Biochemist: This site on a transposase mixes aromatic and aliphatic side chains with lysines and acidic residues. How does a small helical binder cover the greasy parts while accommodating the charges beside them?

The target sequence is: MSRNYKFHNPEGLYFVSFAVVGWLDVFIRNEYKKLMLESLRFCQKAKGLEIHAWCIMSSHVHLVFRSINQQKPELLIGDLKRFTSNAILKAIQENPKESRKEFLLDFFLKEGAKSSNVNKYQFWRHDNKPIELWSNKVISQKINYIHQNPVEEGLVFRAEDYKYSSAVDYSDEKGLLDEIVVFRMYDL

The starting minibinder, 87 residues long, is: MRRSRREREEDRKEIEKFIYRMDELFAYVEDFKKHGEDDPSEISFQKFVLEEMKEVYEEMKRRGILTEEDEREIEERLRKIERAIYD

The predicted pose of the binder on its target:
């Protein structure tokens, strides 16, 4: 018999991965990545989001985070997805350079219709794939794996060369997001 | 030497937390499979976490804090998780 296992430790360090419906490559355009970054910054400032690692891929986002200030982590991720969904959908509608506009918006509208009786766009898949990273070894392994995603996909030769991840912060240089809490396994 | 009531309560909390993590890993593995992803790095992560859980279990056994029922429940979960990852 299964128990409710998601976000059982609200003070824990969590990995989540959330993807655009249909695995559509929305983030191939950097302006949408920048909107994702703006929402992450807002959540750091206003929503108790403590970021330990991040990576924005073409169709999905990886995040290692802790919810602070007694915010429930599931609600925090829900807020982040709502903020980014709203901003990116608006940008797609208004972007004269977005040649996929009609295809993307039609896809999102059809996906929204599957889950409700109201016409609305569904941008993100519903699942977040949450898992607590409960030991130093587990934390280190997951952070390394998400930083290697761009290398494995052939986007860069070295993880720290990818602009849209925290790999650069782990190389003691400044990345695109401030206030990354860098995990150091050997500081113990 | 007999453990105190407070120590047994702390042990019970530790065991319950470990079981929650096992159930969480199982659900995580199943969610990954549901999306049809075959990312070798993700599978390697899952295998790594399973092995770490086996080490934690052996430590708990050495500390003598587990009942026979606890051992059965943990071992059943380890087998279930292993099947999910490797199948």
């Amino acid at each position: 018999m299964s128990r409710n296992y998601k976000f059982h430790n609200p003070e824990g360090l969590y990995f989540v991965s959330f993807a655009v419906v249909g695995w559509l490559d929305v983030f191939i355009r950097n302006e949408y990545k920048k909107l994702m970054l703006e929402s992450l910054r807002f959540c750091q400032k206003a929503k108790g989001l403590e970021i330990h690692a991040w990576c924005i891929m073409s169709s999905h986002v990886h995040l290692v985070f802790r919810s602070i200030n007694q915010q429930k982590p599931e609600l925090l991720i829900g807020d982040l997805k709502r903020f980014t969904s709203n901003a990116i959908l608006k940008a797609i509608q208004e972007n004269p350079k977005e040649s996929r506009k009609e295809f993307l918006l039609d896809f999102f509208l059809k996906e929204g219709a599957k889950s409700s009786n109201v016409n609305k766009y569904q941008f993100w898949r519903h699942d977040n794939k949450p898992i607590e990273l409960w030991s130093n070894k587990v934390i280190s392994q997951k952070i390394n794996y998400i930083h290697q995603n761009p290398v494995e996909e052939g986007l860069v030769f070295r993880a720290e060369d990818y602009k849209y991840s925290s790999a650069v912060d782990y190389s003691d240089e400044k990345g695109l997001l401030d206030e990354i809490v860098v995990f150091r396994m050997y500081d113990l | 030497m007999r453990r105190s009531r407070r120590e047994r309560e702390e042990d019970r909390k530790e065991i319950e937390k470990f079981i929650y993590r096992m159930d969480e890993l199982f659900a995580y593995v199943e969610d990954f499979k549901k999306h049809g992803e075959d990312d070798p790095s993700e599978i390697s992560f899952q295998k790594f976490v399973l092995e770490e859980m086996k080490e934690v279990y052996e430590e708990m056994k050495r500390r003598g804090i587990l009942t026979e029922e606890d051992e059965r429940e943990i071992e059943e979960r380890l087998r279930k998780i292993e099947r999910a990852i490797y199948d």

Structural biologist: We can take that one mutation at a time. All the structures and effects on binding here are computed by a model, not measured.

Biochemist: The first trial is Y28M, in the binder's first helix. Y28 lies against target F15, K129 and I131 and hydrogen-bonds to K142. What happens?

Structural biologist: Predicted binding is far weaker, and the model cannot place the binder reliably. Methionine has neither the ring nor the hydroxyl, and either loss could be responsible.

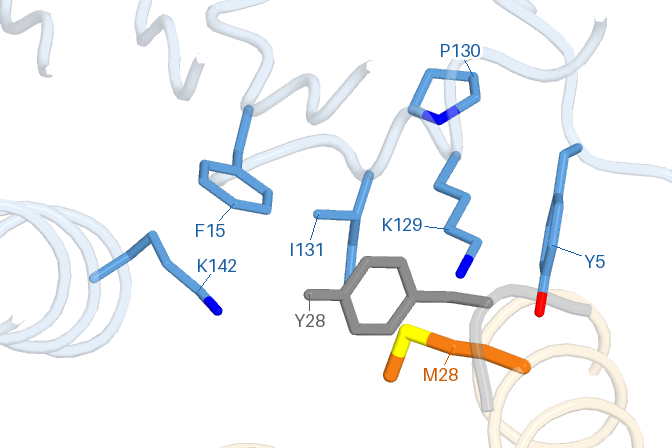
Y28M near target F15, K129, I131 and K142, with the old side chain gray, the new one orange and target residues blue. Here and below, any dashes link polar atoms that lie close in one sampled model; the text goes by what most predictions agree on, which may be fewer bonds.

Biochemist: Back on the starting design, what about E52Q? This glutamate in the second helix touches target W134.

Structural biologist: Predicted binding hardly changes, so E52 stays. Glutamine touches target W134 and K137, while contact with target Y5 shifts from binder A27 to D23. A neutral side chain of similar size apparently serves as well.

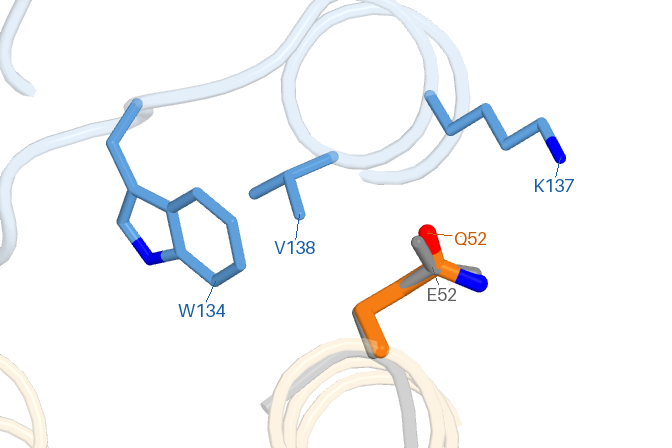
E52Q beside target W134, K137 and V138.

Biochemist: Binder F45, also in the second helix, sits among target L133, V138, K142 and Y145. How does F45V fare?

Structural biologist: It is a much poorer predicted binder, with no dependable docked arrangement. Valine is probably too short to fill the space between those residues.

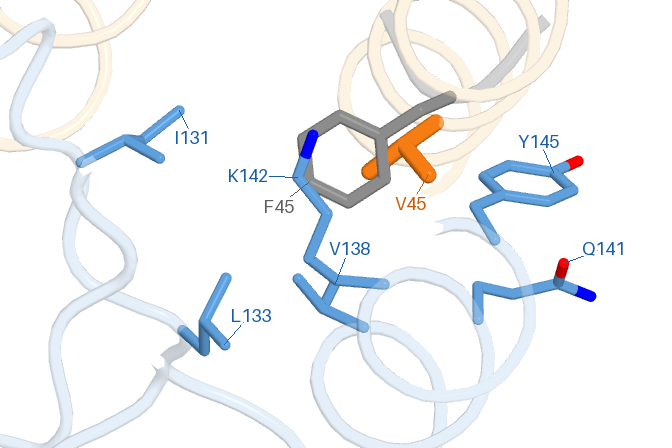
F45V overlaid on the earlier design's pose, among target L133, V138, K142 and Y145.

Biochemist: And E24W? In the first helix, E24 touches target Y5 and I131 and hydrogen-bonds to the backbone of E132, close to that residue's negative charge.

Structural biologist: Predicted binding weakens sharply, and the binder's position becomes uncertain. Losing the backbone bond, adding so much bulk, or both may outweigh any relief from charge repulsion.

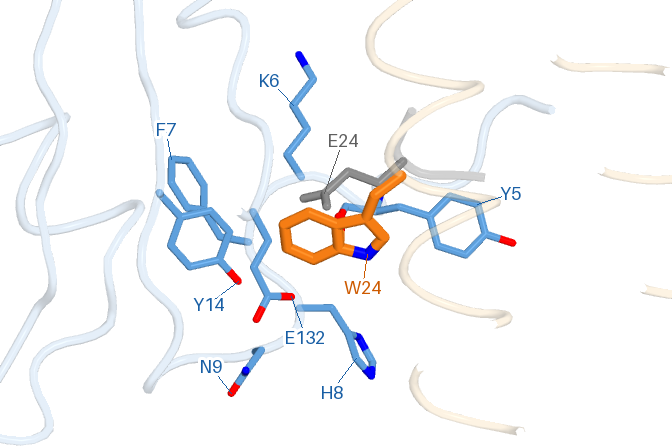
E24W with target Y5, H8, Y14 and E132.

Biochemist: Its neighbor D23 only grazes target R3 and Y5. What does D23Q do?

Structural biologist: It leaves predicted binding about where it was. Glutamine rests against target Y5 and hydrogen-bonds to it, but a bond at the rim may gain little over bonding to water. The starting design remains the best design so far.

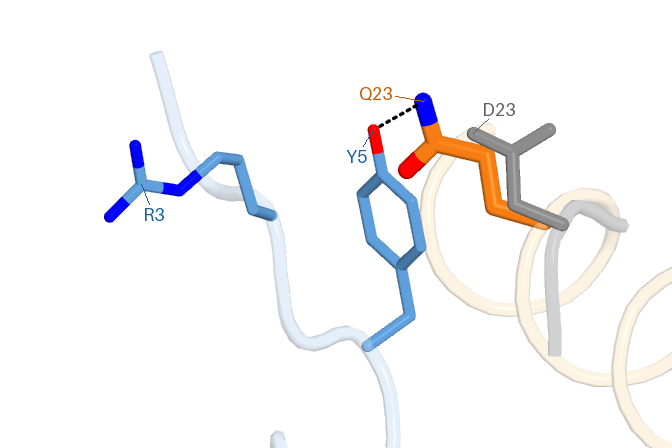
D23Q beside target R3 and Y5.

Biochemist: R21, in the binder's first helix, leans on target W134. What comes of R21H?

Structural biologist: This is a better predicted binder, and H21 is carried forward. Histidine contacts both target W134 and E132, perhaps because a compact ring fits there better than a long, flexible chain. Elsewhere, binder E55 gains a salt bridge to target K137 and binder D23 meets target Y5, while binder Y28 and E37 lose some packing, so the cause may not be purely local.

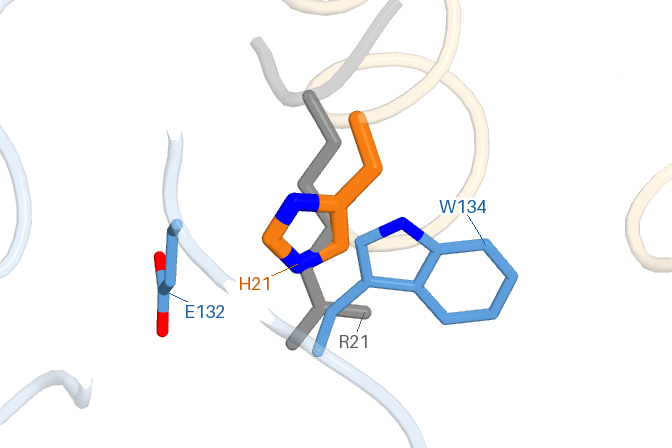
R21H beside target E132 and W134.

Biochemist: In that design, binder Y28 touches target I131 and still hydrogen-bonds to K142. What about Y28F?

Structural biologist: Predicted binding is weaker. The ring contacts target K129 and I131 but cannot hydrogen-bond to K142, and binder E55 loses its salt bridge. Together with the methionine result, this suggests that the hydroxyl matters as well as the ring. Y28 stays.

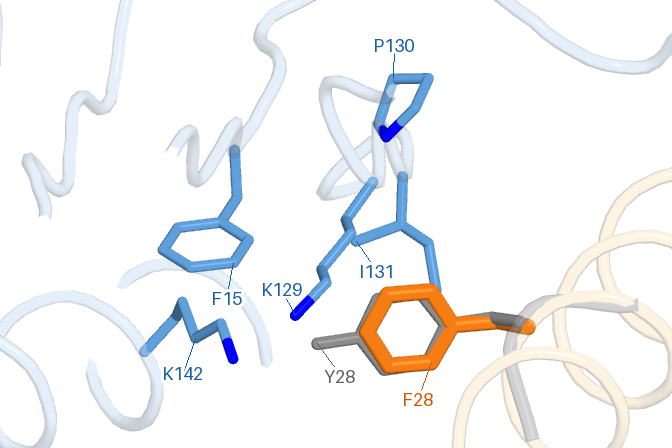
Y28F among target F15, K129, I131 and K142.

Biochemist: Suppose binder H21, lying against target E132 and W134, becomes lysine. How does H21K compare?

Structural biologist: It is a far poorer predicted binder, even though lysine forms a salt bridge with target E132 and still touches W134. Among other shifts, binder E24 loses target Y5, binder E52 loses target W134, and binder E55 loses its salt bridge. Both arginine and lysine trail histidine, so shape seems to count for more than positive charge.

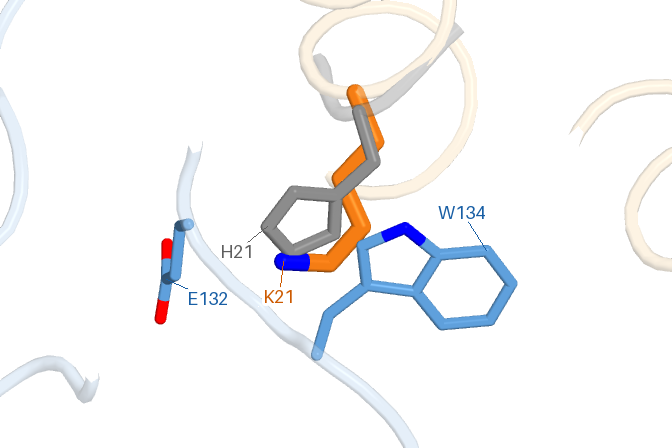
H21K next to target E132 and W134.

Biochemist: With H21 retained, binder E52 touches target W134 and forms a salt bridge with K137. What does E52H change?

Structural biologist: Very little in predicted binding, and it is not kept. Histidine contacts target W134, S135 and K137 and hydrogen-bonds to S135, while binder V49 loses contact with target W134. The salt bridge appears replaceable.

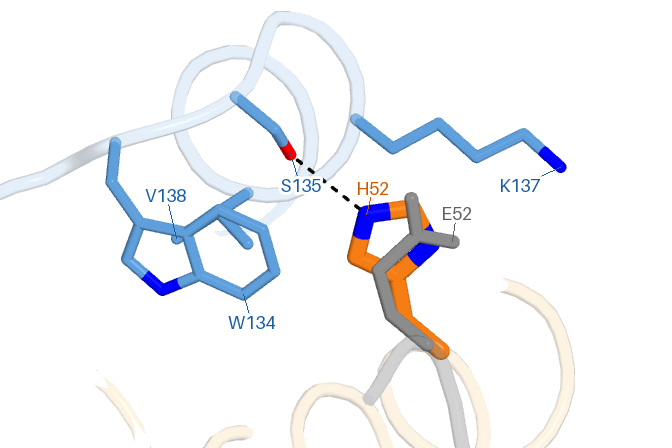
E52H with target W134, S135 and K137.

Biochemist: Binder E42, in the second helix, makes a salt bridge with target K142. What happens with E42W?

Structural biologist: Binding is predicted to be much weaker, and no trustworthy complex emerges. The likely cost is removing the lysine's charge partner, although the large indole could also crowd the site.

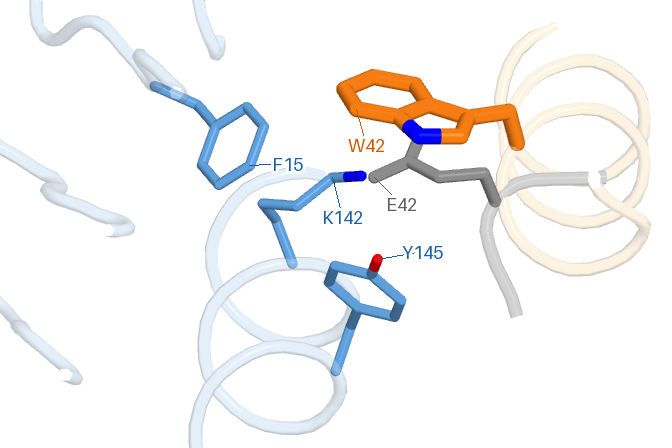
E42W near target F15, K142 and Y145.

Biochemist: In the best design so far, binder F45 rests on target V138 and K142. How about F45D?

Structural biologist: That gives a far poorer predicted binder, which the model cannot dock with confidence. Despite the nearby lysine, a short, charged side chain probably leaves the nonpolar surface uncovered and is costly to bury.

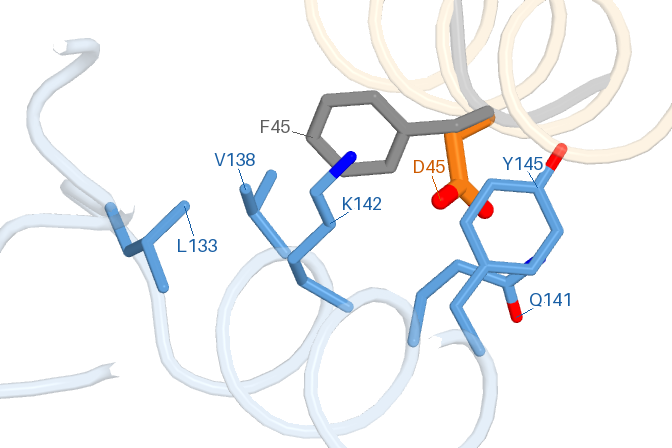
F45D overlaid on the earlier design's pose, near target V138, K142 and Y145.

Biochemist: And F45Y, replacing that same ring against target V138 and K142?

Structural biologist: Predicted binding is again far weaker. There is no reliable placement, so contacts cannot explain it. One possibility is that the added hydroxyl points where it has neither room nor a partner.

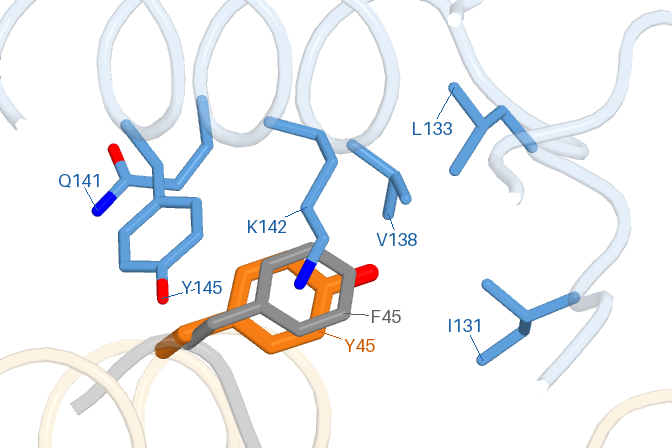
F45Y among target I131, L133, V138 and K142.

Biochemist: What does F45W do at that contact with target V138 and K142?

Structural biologist: It strengthens predicted binding, making R21H/F45W the best design so far. Tryptophan keeps both contacts, reaches target I131, L133, Q141 and Y145, and hydrogen-bonds to the backbone of V138. Binder Y28 also regains target K129. The indole plausibly fills space that valine and aspartate cannot, and its NH sits in a different place from tyrosine's hydroxyl, within reach of an acceptor.

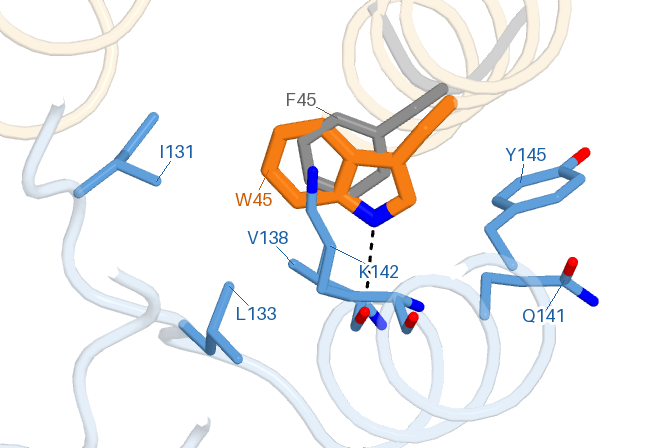
F45W among target I131, L133, V138, Q141, K142 and Y145.

Biochemist: Binder D31, in the first helix, now lies near another acid, target D127. What follows from D31M?

Structural biologist: Predicted binding is essentially unchanged, and D31 stays. Methionine finds no consistent contact with the target, which suggests that the position is peripheral and the repulsion minor.

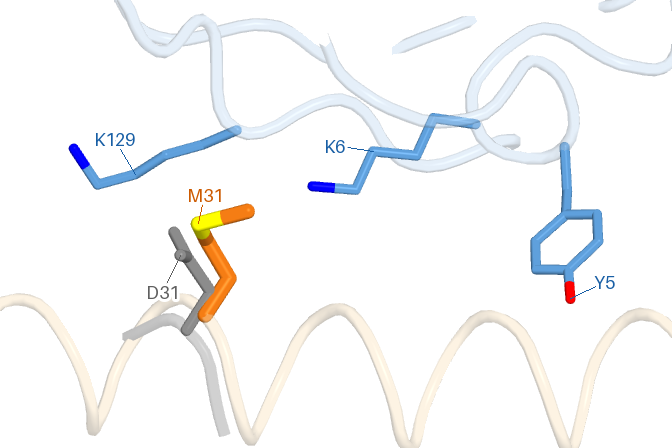
D31M with target Y5, K6 and K129.

Biochemist: Binder E52 still touches target W134 and pairs with K137. What about E52K?

Structural biologist: The result is a much poorer predicted binder with no settled position on the target. Glutamine and histidine are tolerated here, so losing the acid is unlikely to explain it. Putting a positive charge beside target K137 is the more probable cause.

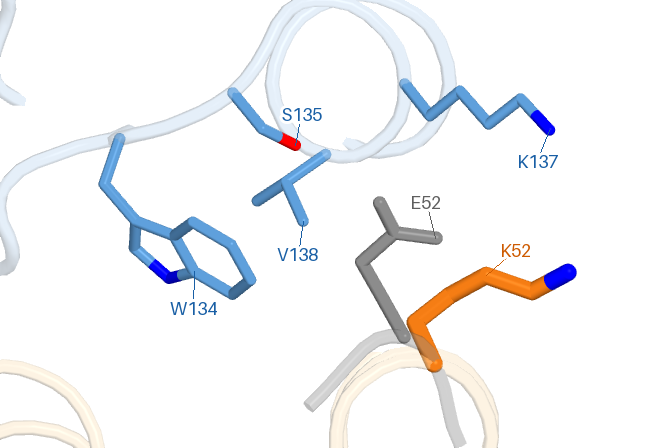
E52K beside target W134, S135 and K137.

Biochemist: Early in the binder's second helix, S41 hydrogen-bonds to target E152. How does S41L fare?

Structural biologist: Predicted binding is stronger, and L41 joins H21 and W45. Leucine gives up the hydrogen bond and lies against target Q148, N149 and E152. These polar residues have methylene groups to pack against, and the serine's bond may have been worth little in competition with water.

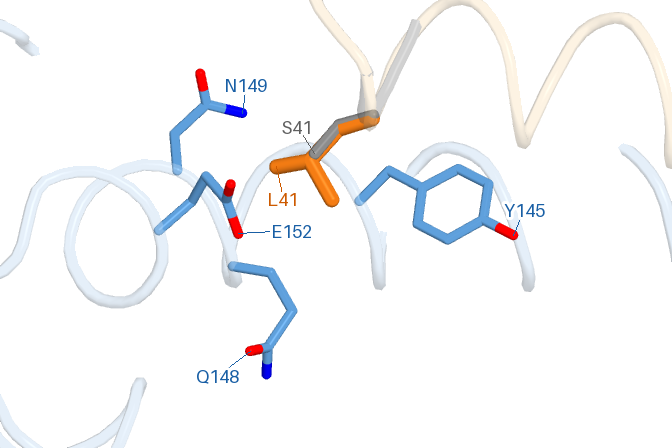
S41L near target Y145, Q148, N149 and E152.

Biochemist: Then L41G removes the side chain touching target Q148, N149 and E152. What is the effect?

Structural biologist: The two are comparable predicted binders, so L41 stays. Glycine only brushes target Y145, which gains contacts with binder D39 and E42, including a hydrogen bond to D39, and loses those with binder S44 and W45. That rearrangement may compensate, or part of leucine's advantage may come simply from replacing serine. The contacts do not settle which.

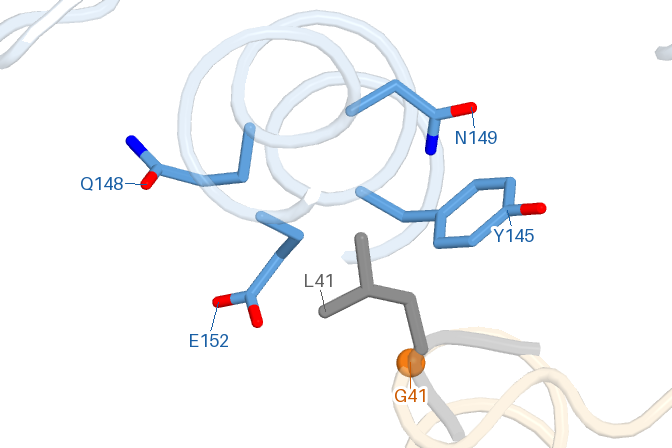
L41G with target Y145, Q148, N149 and E152.

Biochemist: Which design is best overall?

Structural biologist: R21H/S41L/F45W, a far better predicted binder than the start, with a confidently modelled interface.

Its sequence is: MRRSRREREEDRKEIEKFIYHMDELFAYVEDFKKHGEDDPLEISWQKFVLEEMKEVYEEMKRRGILTEEDEREIEERLRKIERAIYD

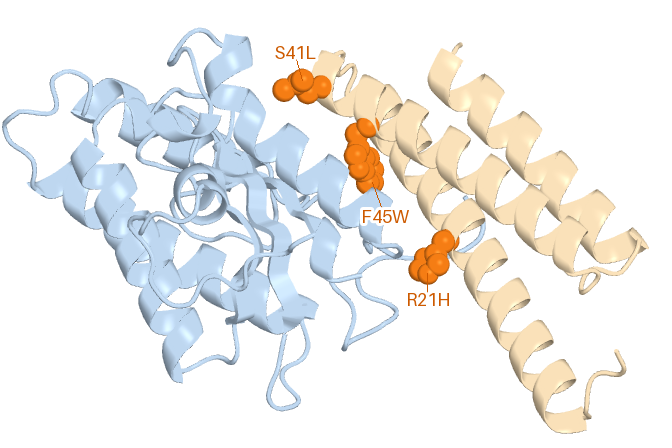
The final complex, with the target pale blue, the binder pale orange and the side chains changed by R21H/S41L/F45W as orange spheres.

Biochemist: So what does this target want from a binder?

Structural biologist: The predictions favor tryptophan at binder position 45, covering the patch around target L133, V138 and Y145 and bonding to the backbone. Phenylalanine is workable, but valine, aspartate and even tyrosine are to be avoided. They also favor keeping both polar partners of target K142, binder Y28 and E42, along with binder E24 against the backbone of target E132. Tryptophan is a poor substitute for either acid.

Beside target W134, they favor histidine at binder position 21 over arginine or lysine. Binder V49, M53 and V56 also cover that target ring, though no trial tests them. Binder position 52 accepts glutamate, glutamine or histidine, but lysine is disfavored there, next to target K137.

The edges are more forgiving. At binder position 41, leucine is preferred to serine, yet glycine does about as well as leucine, and the mutations at 23 and 31 make little difference. An extra hydrogen bond or salt bridge does not by itself ensure stronger predicted binding, which seems to depend on a side chain fitting its place while preserving the interactions around it.